The starting design is a 72-residue minibinder that lays two helices across the strands and adjoining loops of its target, a CYTH domain-containing protein. All structures and effects on binding described here are inferred by computation, not observed in experiments.

Target sequence: MSHLNVEFKARCHNLGQIRDILTIAYNANFHGLDHQIDTYFKPPNGRLKLREGNVENNLIYYERENKQGPKQSLVTLFDTQSANVRDLKEILTKSIGVLAVVDKIREIYFVDNVKFHLDQVKSLGNFVEVEALDKKGDIGREFLIRQCADFLKEFQIQEKDLISISYSNMLLELSKK

Starting design: MIFLDNYDRDRETFEELFLAQFKNIVKKYYSAFYRAKYSGEKDPEALEELKKKFKKQFERLLKNYLKFLKRQ

Co-folded model of the target and the binder:
Amino acid sequence: MSHLNVEFKARCHNLGQIRDILTIAYNANFHGLDHQIDTYFKPPNGRLKLREGNVENNLIYYERENKQGPKQSLVTLFDTQSANVRDLKEILTKSIGVLAVVDKIREIYFVDNVKFHLDQVKSLGNFVEVEALDKKGDIGREFLIRQCADFLKEFQIQEKDLISISYSNMLLELSKK
Amino acid sequence: MIFLDNYDRDRETFEELFLAQFKNIVKKYYSAFYRAKYSGEKDPEALEELKKKFKKQFERLLKNYLKFLKRQ
């Protein structure tokens, strides 16, 4: 069953400030420190990436909705924690090709149903992601939108810093310049 | 790097962030433990829950670091 997810991503000029807000004001639950290498491939449909991390390890397929407002995704996760990831990566690389490789260090926090990523992304700089999740289907889209809006204000994120594209696309744009 | 808004600063190392998180977990636990043990209303169940929480968070962080080292 798909989970409703409302999210935003923003450039962040002071990750320490956001970390302090989360840990001091919100008593956020520290979930993990993850060095993630995300290899994005070129499937004929949707998006496909292999996440190699010390916290998260998955082959991730998702289809992005091209609609106004909150985006819904159909996400399929294949847990690669116990898999021969080297061979899997080689098979996908040779068969469908690599689009980009995103190398980041991610701090992961939770405040109730809201997930936070404090990201330091190689070649791109620092970012914050906020994901309001409705895993059980008992929260609702309007409340998730309000949660995200509240954290935008709390973190003092300005419109100019909001990012609508993926890290992989940012890397592709950077390489063209 | 003339364009400072797009400046790509060197990342903090995983080890530096690990140490910062380790310090934060210890500081939170020590403060809460001291409060629970020496406050006017002692609560043994709260103290045991706090110990379990600290152990879980510390073990998670240590597991993150050890797995990172194996990947290097």

From helix 1, the binder's Phe14 and Leu17 rest against the target's Leu33 and Ile105, while its Gln21 and Lys28 make hydrogen bonds farther along. Helix 2 follows the target's stretch from Phe30 to His35 and reaches the loop around Asn54. Each round makes one swap in the parent sequence, meaning the best design so far.

The first swap is F14Y, in helix 1, where the phenylalanine sits among the target's Leu33, Asp34, His35, Asn54 and Ile105. It is predicted to strengthen binding and joins the parent sequence. Tyrosine keeps most of the packing and adds hydrogen bonds to Asn54 and the Leu33 backbone, while the binder's Asn64 gains contact with the target's Val55. The pocket is partly greasy and partly polar, which probably suits a ring tipped with a hydroxyl.

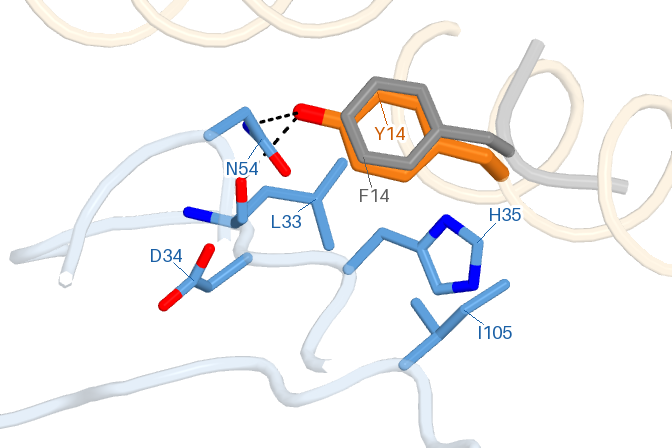
F14Y beside the target's Leu33, His35, Asn54 and Ile105, with the old side chain gray, the new one orange and target residues blue. These views use one predicted model apiece and draw its polar contacts as dashes; some don't hold up in repeat predictions, and the text doesn't count them.

N64W replaces a helix 2 asparagine that hydrogen-bonds to the target's Leu33 backbone, bonds through its own backbone to Asn54 and touches Val55. The variant is predicted to bind far worse and is dropped. The model cannot place it on the target with confidence. An indole may simply be too large where a small amide meets the target's main chain.

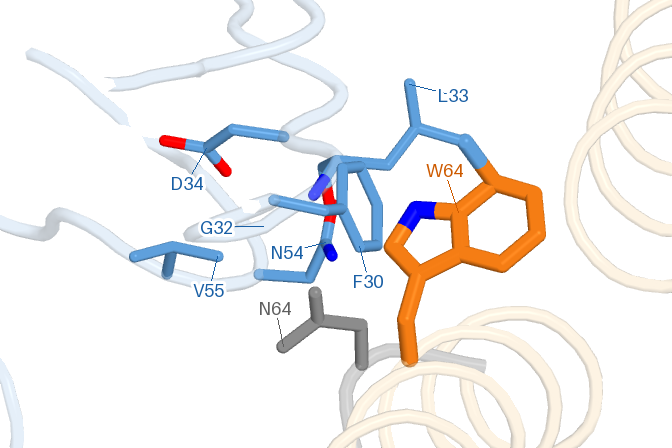
N64W with the target's Leu33, Asn54 and Val55.

F18N changes a helix 1 residue that only grazes the target's Leu33. By the model, this design is much less likely to bind, and no reliable pose emerges. So faint a contact cannot explain the loss. Perhaps the ring supports the binder's own hydrophobic core, which a polar asparagine would do poorly.

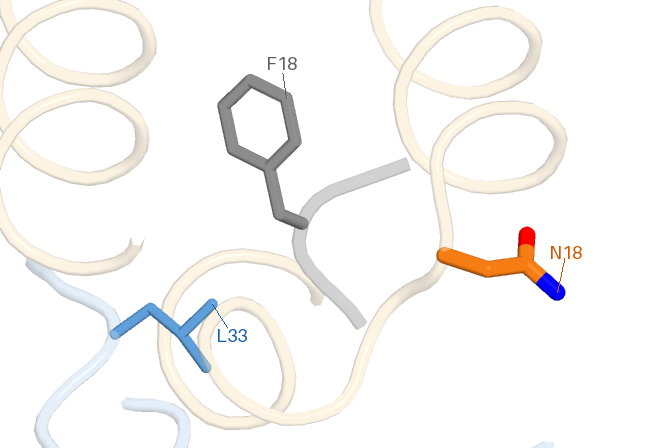
F18N, laid onto the earlier design's pose, near the target's Leu33.

K28G removes a helix 1 lysine that hydrogen-bonds to the target's Asn27 and the backbone of Ala28. This is predicted to boost binding greatly, and it is carried forward. Glycine merely brushes the target's Thr23, but the binder's Asn24 now lies against the target's Arg19 and Thr23 and hydrogen-bonds to the latter. Losing the long side chain plausibly lets the two helical surfaces settle together, a fit worth more than the lysine's bonds.

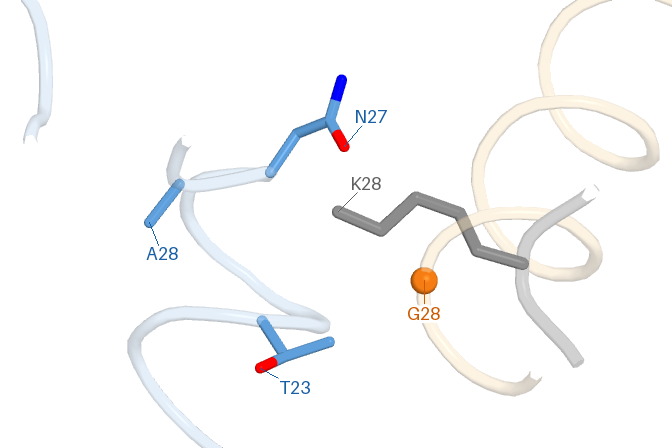
K28G with the target's Thr23, Asn27 and Ala28.

Near the end of helix 2, R71K swaps an arginine that hydrogen-bonds to the backbones of the target's His35 and Glu52 and leans on Gly53 and Asn54. Predicted binding is essentially unchanged, so arginine stays. Lysine loses the bonds and only skims Gly53 and Asn54, suggesting that these peripheral interactions contribute little.

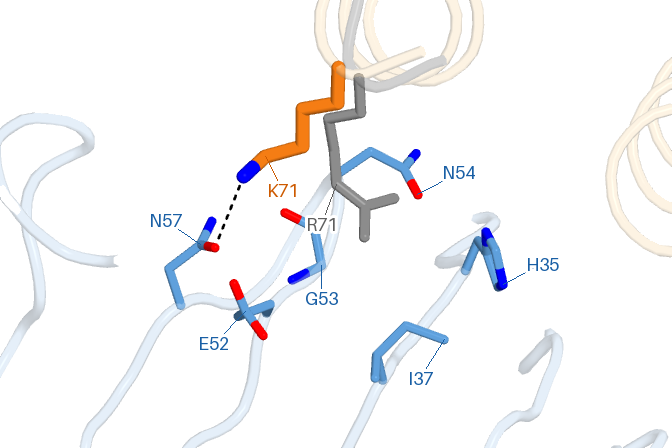
R71K with the target's His35, Glu52, Gly53 and Asn54.

K53M alters a helix 2 lysine in faint contact with the target's Asn27 and Asn29. It scores far below the parent sequence. Methionine makes no lasting contact, and helix 1 suffers too: the binder's Asn24 loses its bond to the target's Thr23, and its Lys27 and Arg35 let go of the target's Ile24. The lysine may help seat this end of the binder, though its own contacts do not show how.

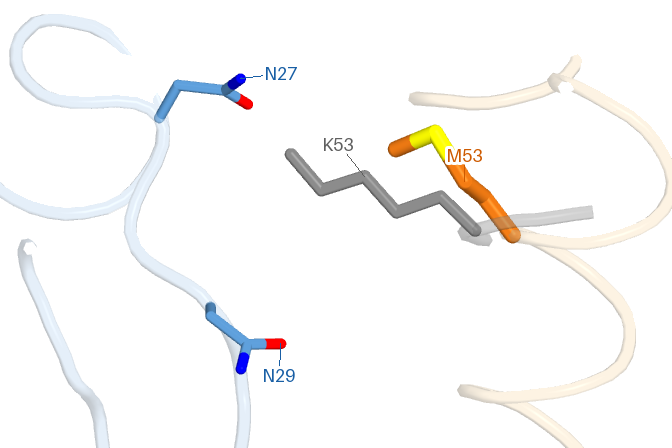
K53M near the target's Asn27 and Asn29.

F18L returns to the binder's phenylalanine at the fringe of the target's Leu33. The variant scores level with the parent sequence and is not kept. Leucine touches Leu33 just as lightly, and the binder's Asp10 gains a salt bridge to the target's Lys122. Set beside the asparagine result, this suggests that position 18 needs hydrophobic bulk but not necessarily a ring.

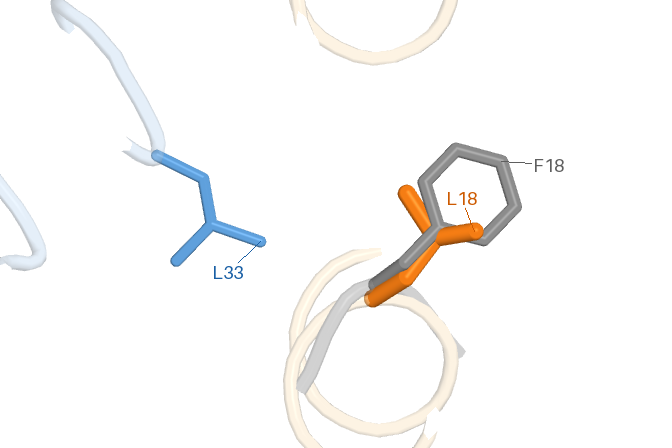
F18L near the target's Leu33.

K67S shortens a helix 2 lysine that lies against the target's Asn54. The model sees no real change in binding, and the lysine remains. Serine keeps the contact and adds a hydrogen bond to the Asn54 backbone, so neither length nor charge seems important here.

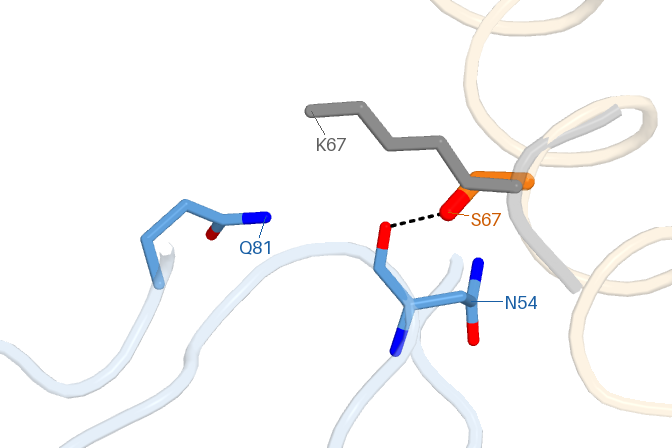
K67S with the target's Asn54 and Gln81.

K53T revisits the binder's lysine beside the target's Asn27 and Asn29. It is predicted to weaken binding sharply and is discarded. Threonine has no persistent contact, and a salt bridge from the binder's Asp10 to the target's Lys122 does not rescue it. Since both a long nonpolar and a short polar replacement fare badly, the positive charge may be what matters, although the contacts leave this unexplained.

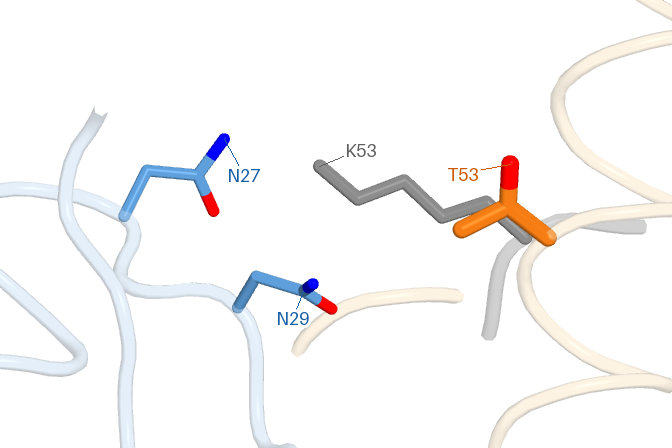
K53T near the target's Asn27 and Asn29.

Q21V, in the middle of helix 1, replaces a glutamine that rests on the target's Phe30 and hydrogen-bonds to Glu107 and Tyr109. The design is predicted to bind far better and becomes the parent sequence. Valine gives up those bonds and nestles against Phe30 and Glu107. The binder's Ile25 now also reaches Phe30, and its Asn24 bonds to the target's Asp20. A compact hydrophobe probably allows tighter packing around the ring without the cost of stripping water from an amide.

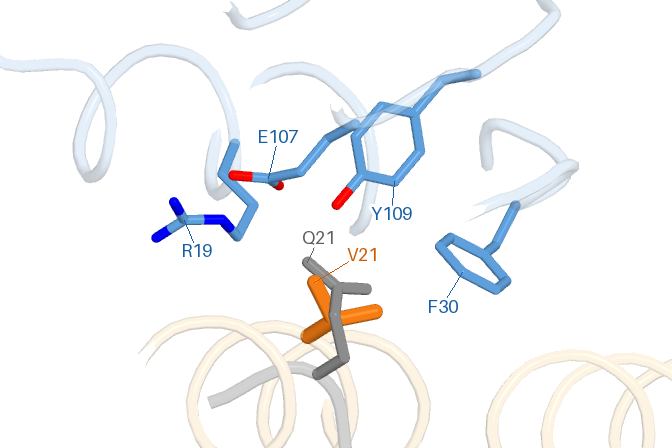
Q21V with the target's Phe30, Glu107 and Tyr109.

A32Q lengthens a helix 1 alanine that scarcely reaches the target's Asn27. Its predicted effect is negligible, and alanine is retained. The glutamine touches and hydrogen-bonds to Asn27, and the binder's Lys53 bonds to it too. Such bonds at the rim may do little more than replace bonds to water.

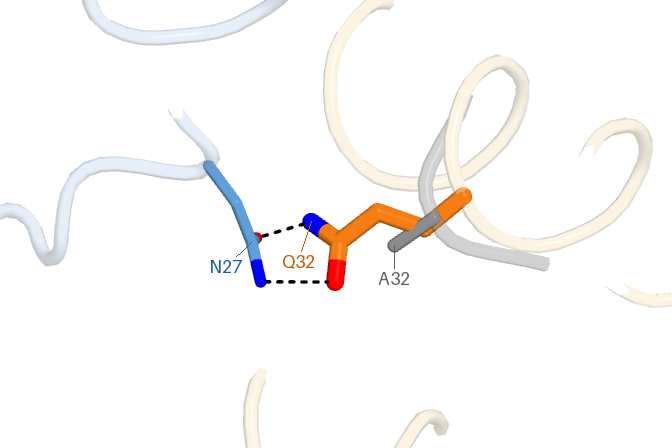
A32Q beside the target's Asn27.

Q57E puts a charge on a helix 2 position that contacts the target's Asn29 and Phe30 and hydrogen-bonds to the Phe30 backbone. It scores about the same as the parent sequence, which stands. Glutamate preserves these contacts, presumably through its similar shape, while the binder's Lys53 engages the target's Asn27, Ala28 and Asn29 to no evident benefit.

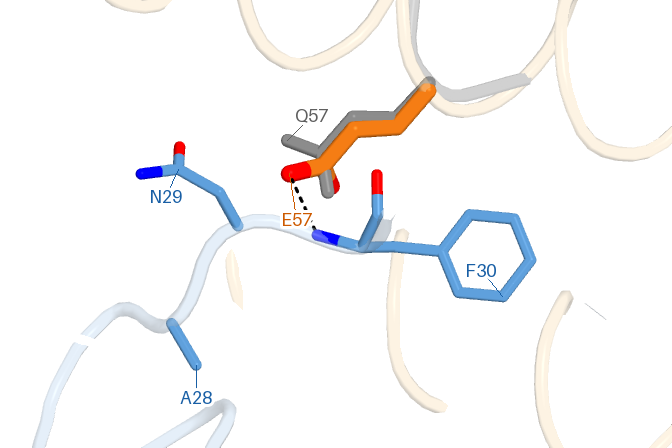
Q57E with the target's Ala28, Asn29 and Phe30.

D10F changes an aspartate early in helix 1 that touches the target's His35 and forms a salt bridge with Lys122, but lies near the like-charged Asp103. The variant is about as likely to bind, by the model, and is set aside. The ring spreads over the target's Asp103 to Ile105 and Gln120 to Lys122, and the binder's Tyr7 meets the target's Ser123 and Gly125. However, the salt bridge goes, and the binder's Thr13 and Leu17 lose the target's Ile105 and Gln120, respectively. Gains and losses may cancel.

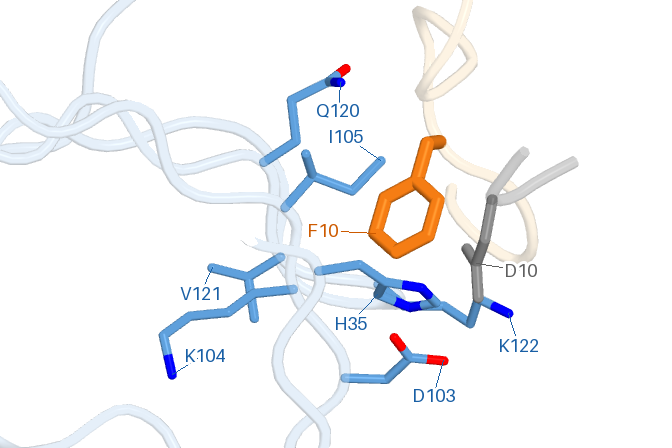
D10F, with the old binder laid onto the new pose, among the target's His35, Asp103, Ile105, Gln120 and Lys122.

R35W replaces a helix 1 arginine that hydrogen-bonds to the backbone of the target's Ile24. The swap is predicted to diminish binding severely and is rejected. Tryptophan finds no stable partner, and distant contacts vanish between the binder's Asp10 and the target's His35, and between the binder's Phe68 and the target's Asn54. Arginine can reach out to a backbone carbonyl, and that tether may steady the whole pose.

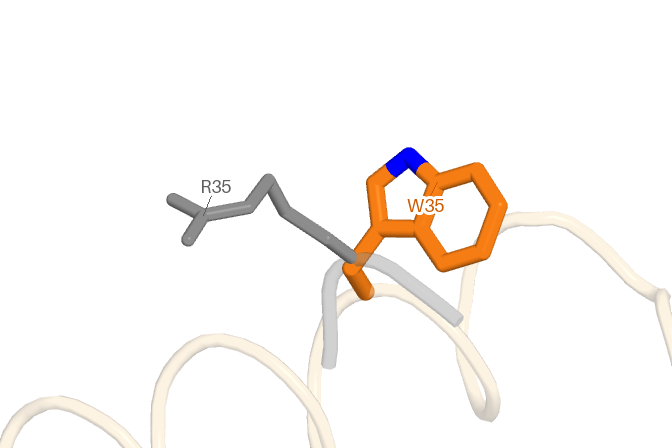
R35W, with the old binder laid onto the new pose and no target residue close enough to be drawn.

L17K introduces a charge where helix 1 meets the target's Leu33, Ile105 and Gln120. Predicted binding holds roughly steady, and leucine stays. Lysine keeps these contacts, probably through its aliphatic stem, though its charge comes near the target's Arg19. The binder's Tyr7 picks up contacts while its Asp10 and Thr13 shed some, apparently an even trade.

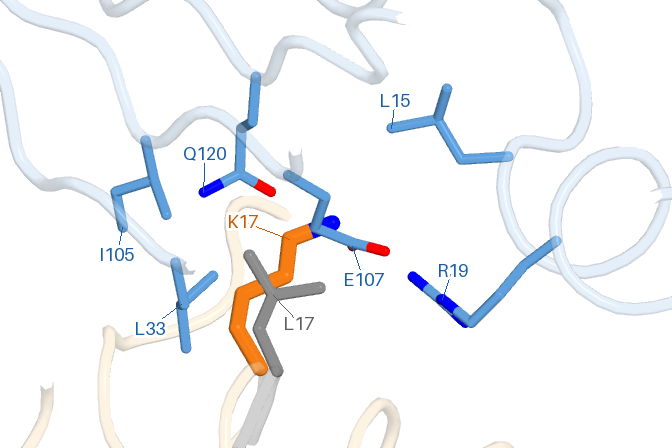
L17K with the target's Arg19, Leu33, Ile105 and Gln120.

F54L trims a helix 2 phenylalanine that just grazes the target's Asn27. The model predicts neither stronger nor weaker binding, and the parent sequence is unchanged. Leucine makes no consistent contact, while the binder's Lys53 bonds to Asn27 and touches the target's Asn29. The ring appears dispensable for the interface.

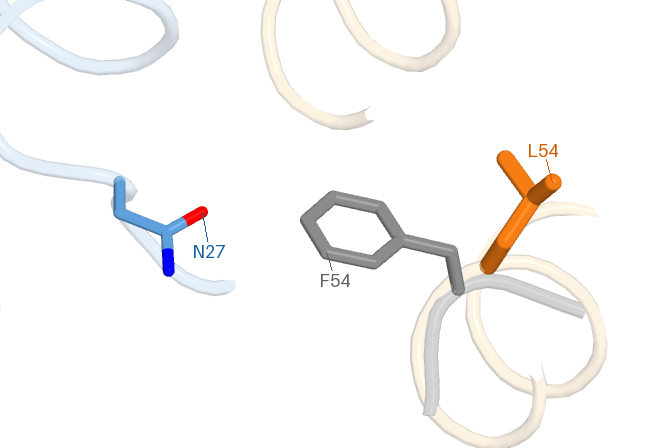
F54L near the target's Asn27.

L61A cuts back a helix 2 leucine lying against the target's Phe30 and Leu33. It scores on a par with the parent sequence and is not adopted. Alanine keeps only Phe30. Elsewhere, the binder's Arg11 forms a salt bridge with the target's Asp103 and touches Ile105, as its Asp10 and Thr13 lose contacts. That rearrangement may offset the missing bulk, so the leucine is not necessarily idle.

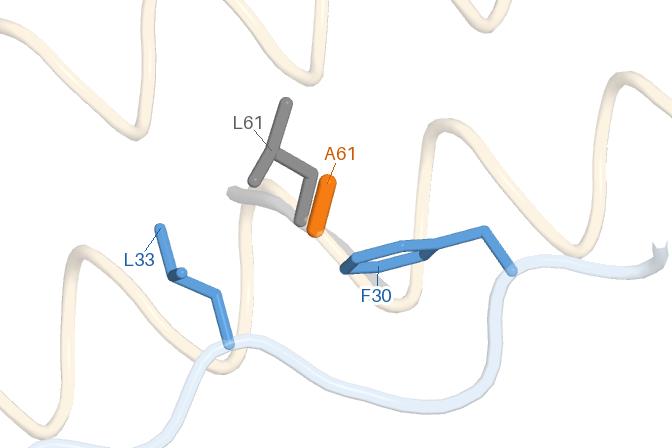
L61A with the target's Phe30 and Leu33.

Q72L changes the binder's terminal glutamine, which brushes the target's His35. Binding is predicted to be much the same, and the swap is left out. Leucine holds no contact, and the binder's Arg9 comes near the like-charged Lys122 of the target. This tail probably lies outside the useful interface.

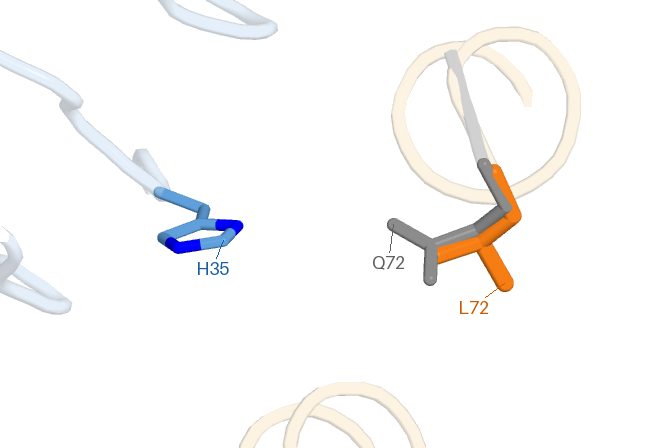
Q72L near the target's His35.

The best design overall is F14Y/Q21V/K28G, which is predicted to bind far better than the starting design and has a confidently modelled interface.

Final sequence: MIFLDNYDRDRETYEELFLAVFKNIVKGYYSAFYRAKYSGEKDPEALEELKKKFKKQFERLLKNYLKFLKRQ

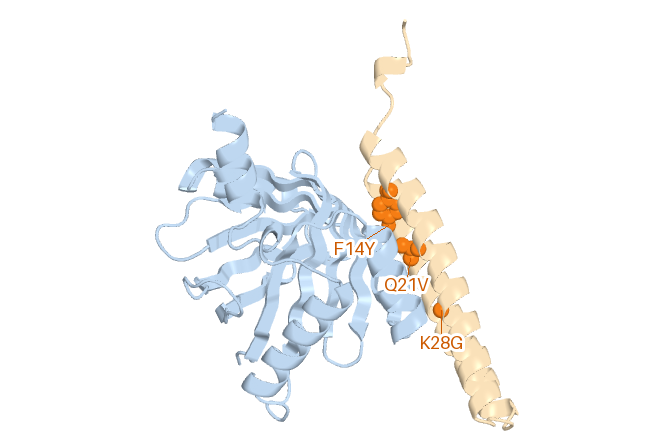
The final complex, with the target pale blue, the binder pale orange and the side chains that differ from the start as orange spheres.

The predictions favor a binder that covers the target's Phe30, Leu33 and Ile105 and fits closely against its helix from Arg19 to Ile24. On the binder, that means tyrosine at 14 to combine packing with hydrogen bonds, a compact hydrophobe such as valine at 21, and glycine at 28, which appears to leave room for Asn24 to engage the target. They also favor keeping a large hydrophobe at 18, lysine at 53, and Arg35 and Asn64 for their bonds to the target's backbone.

What the model disfavors is tryptophan at 35 or 64, a small polar residue at 18, and loss of the lysine at 53. Binder positions 10, 17, 32, 54, 57, 61, 67, 71 and 72 each tolerate the one alternative tried, and extra hydrogen bonds at the rim bring no predicted gain. The largest computed improvements come from smaller side chains that give up hydrogen bonds and seem to let their neighbors fit more closely.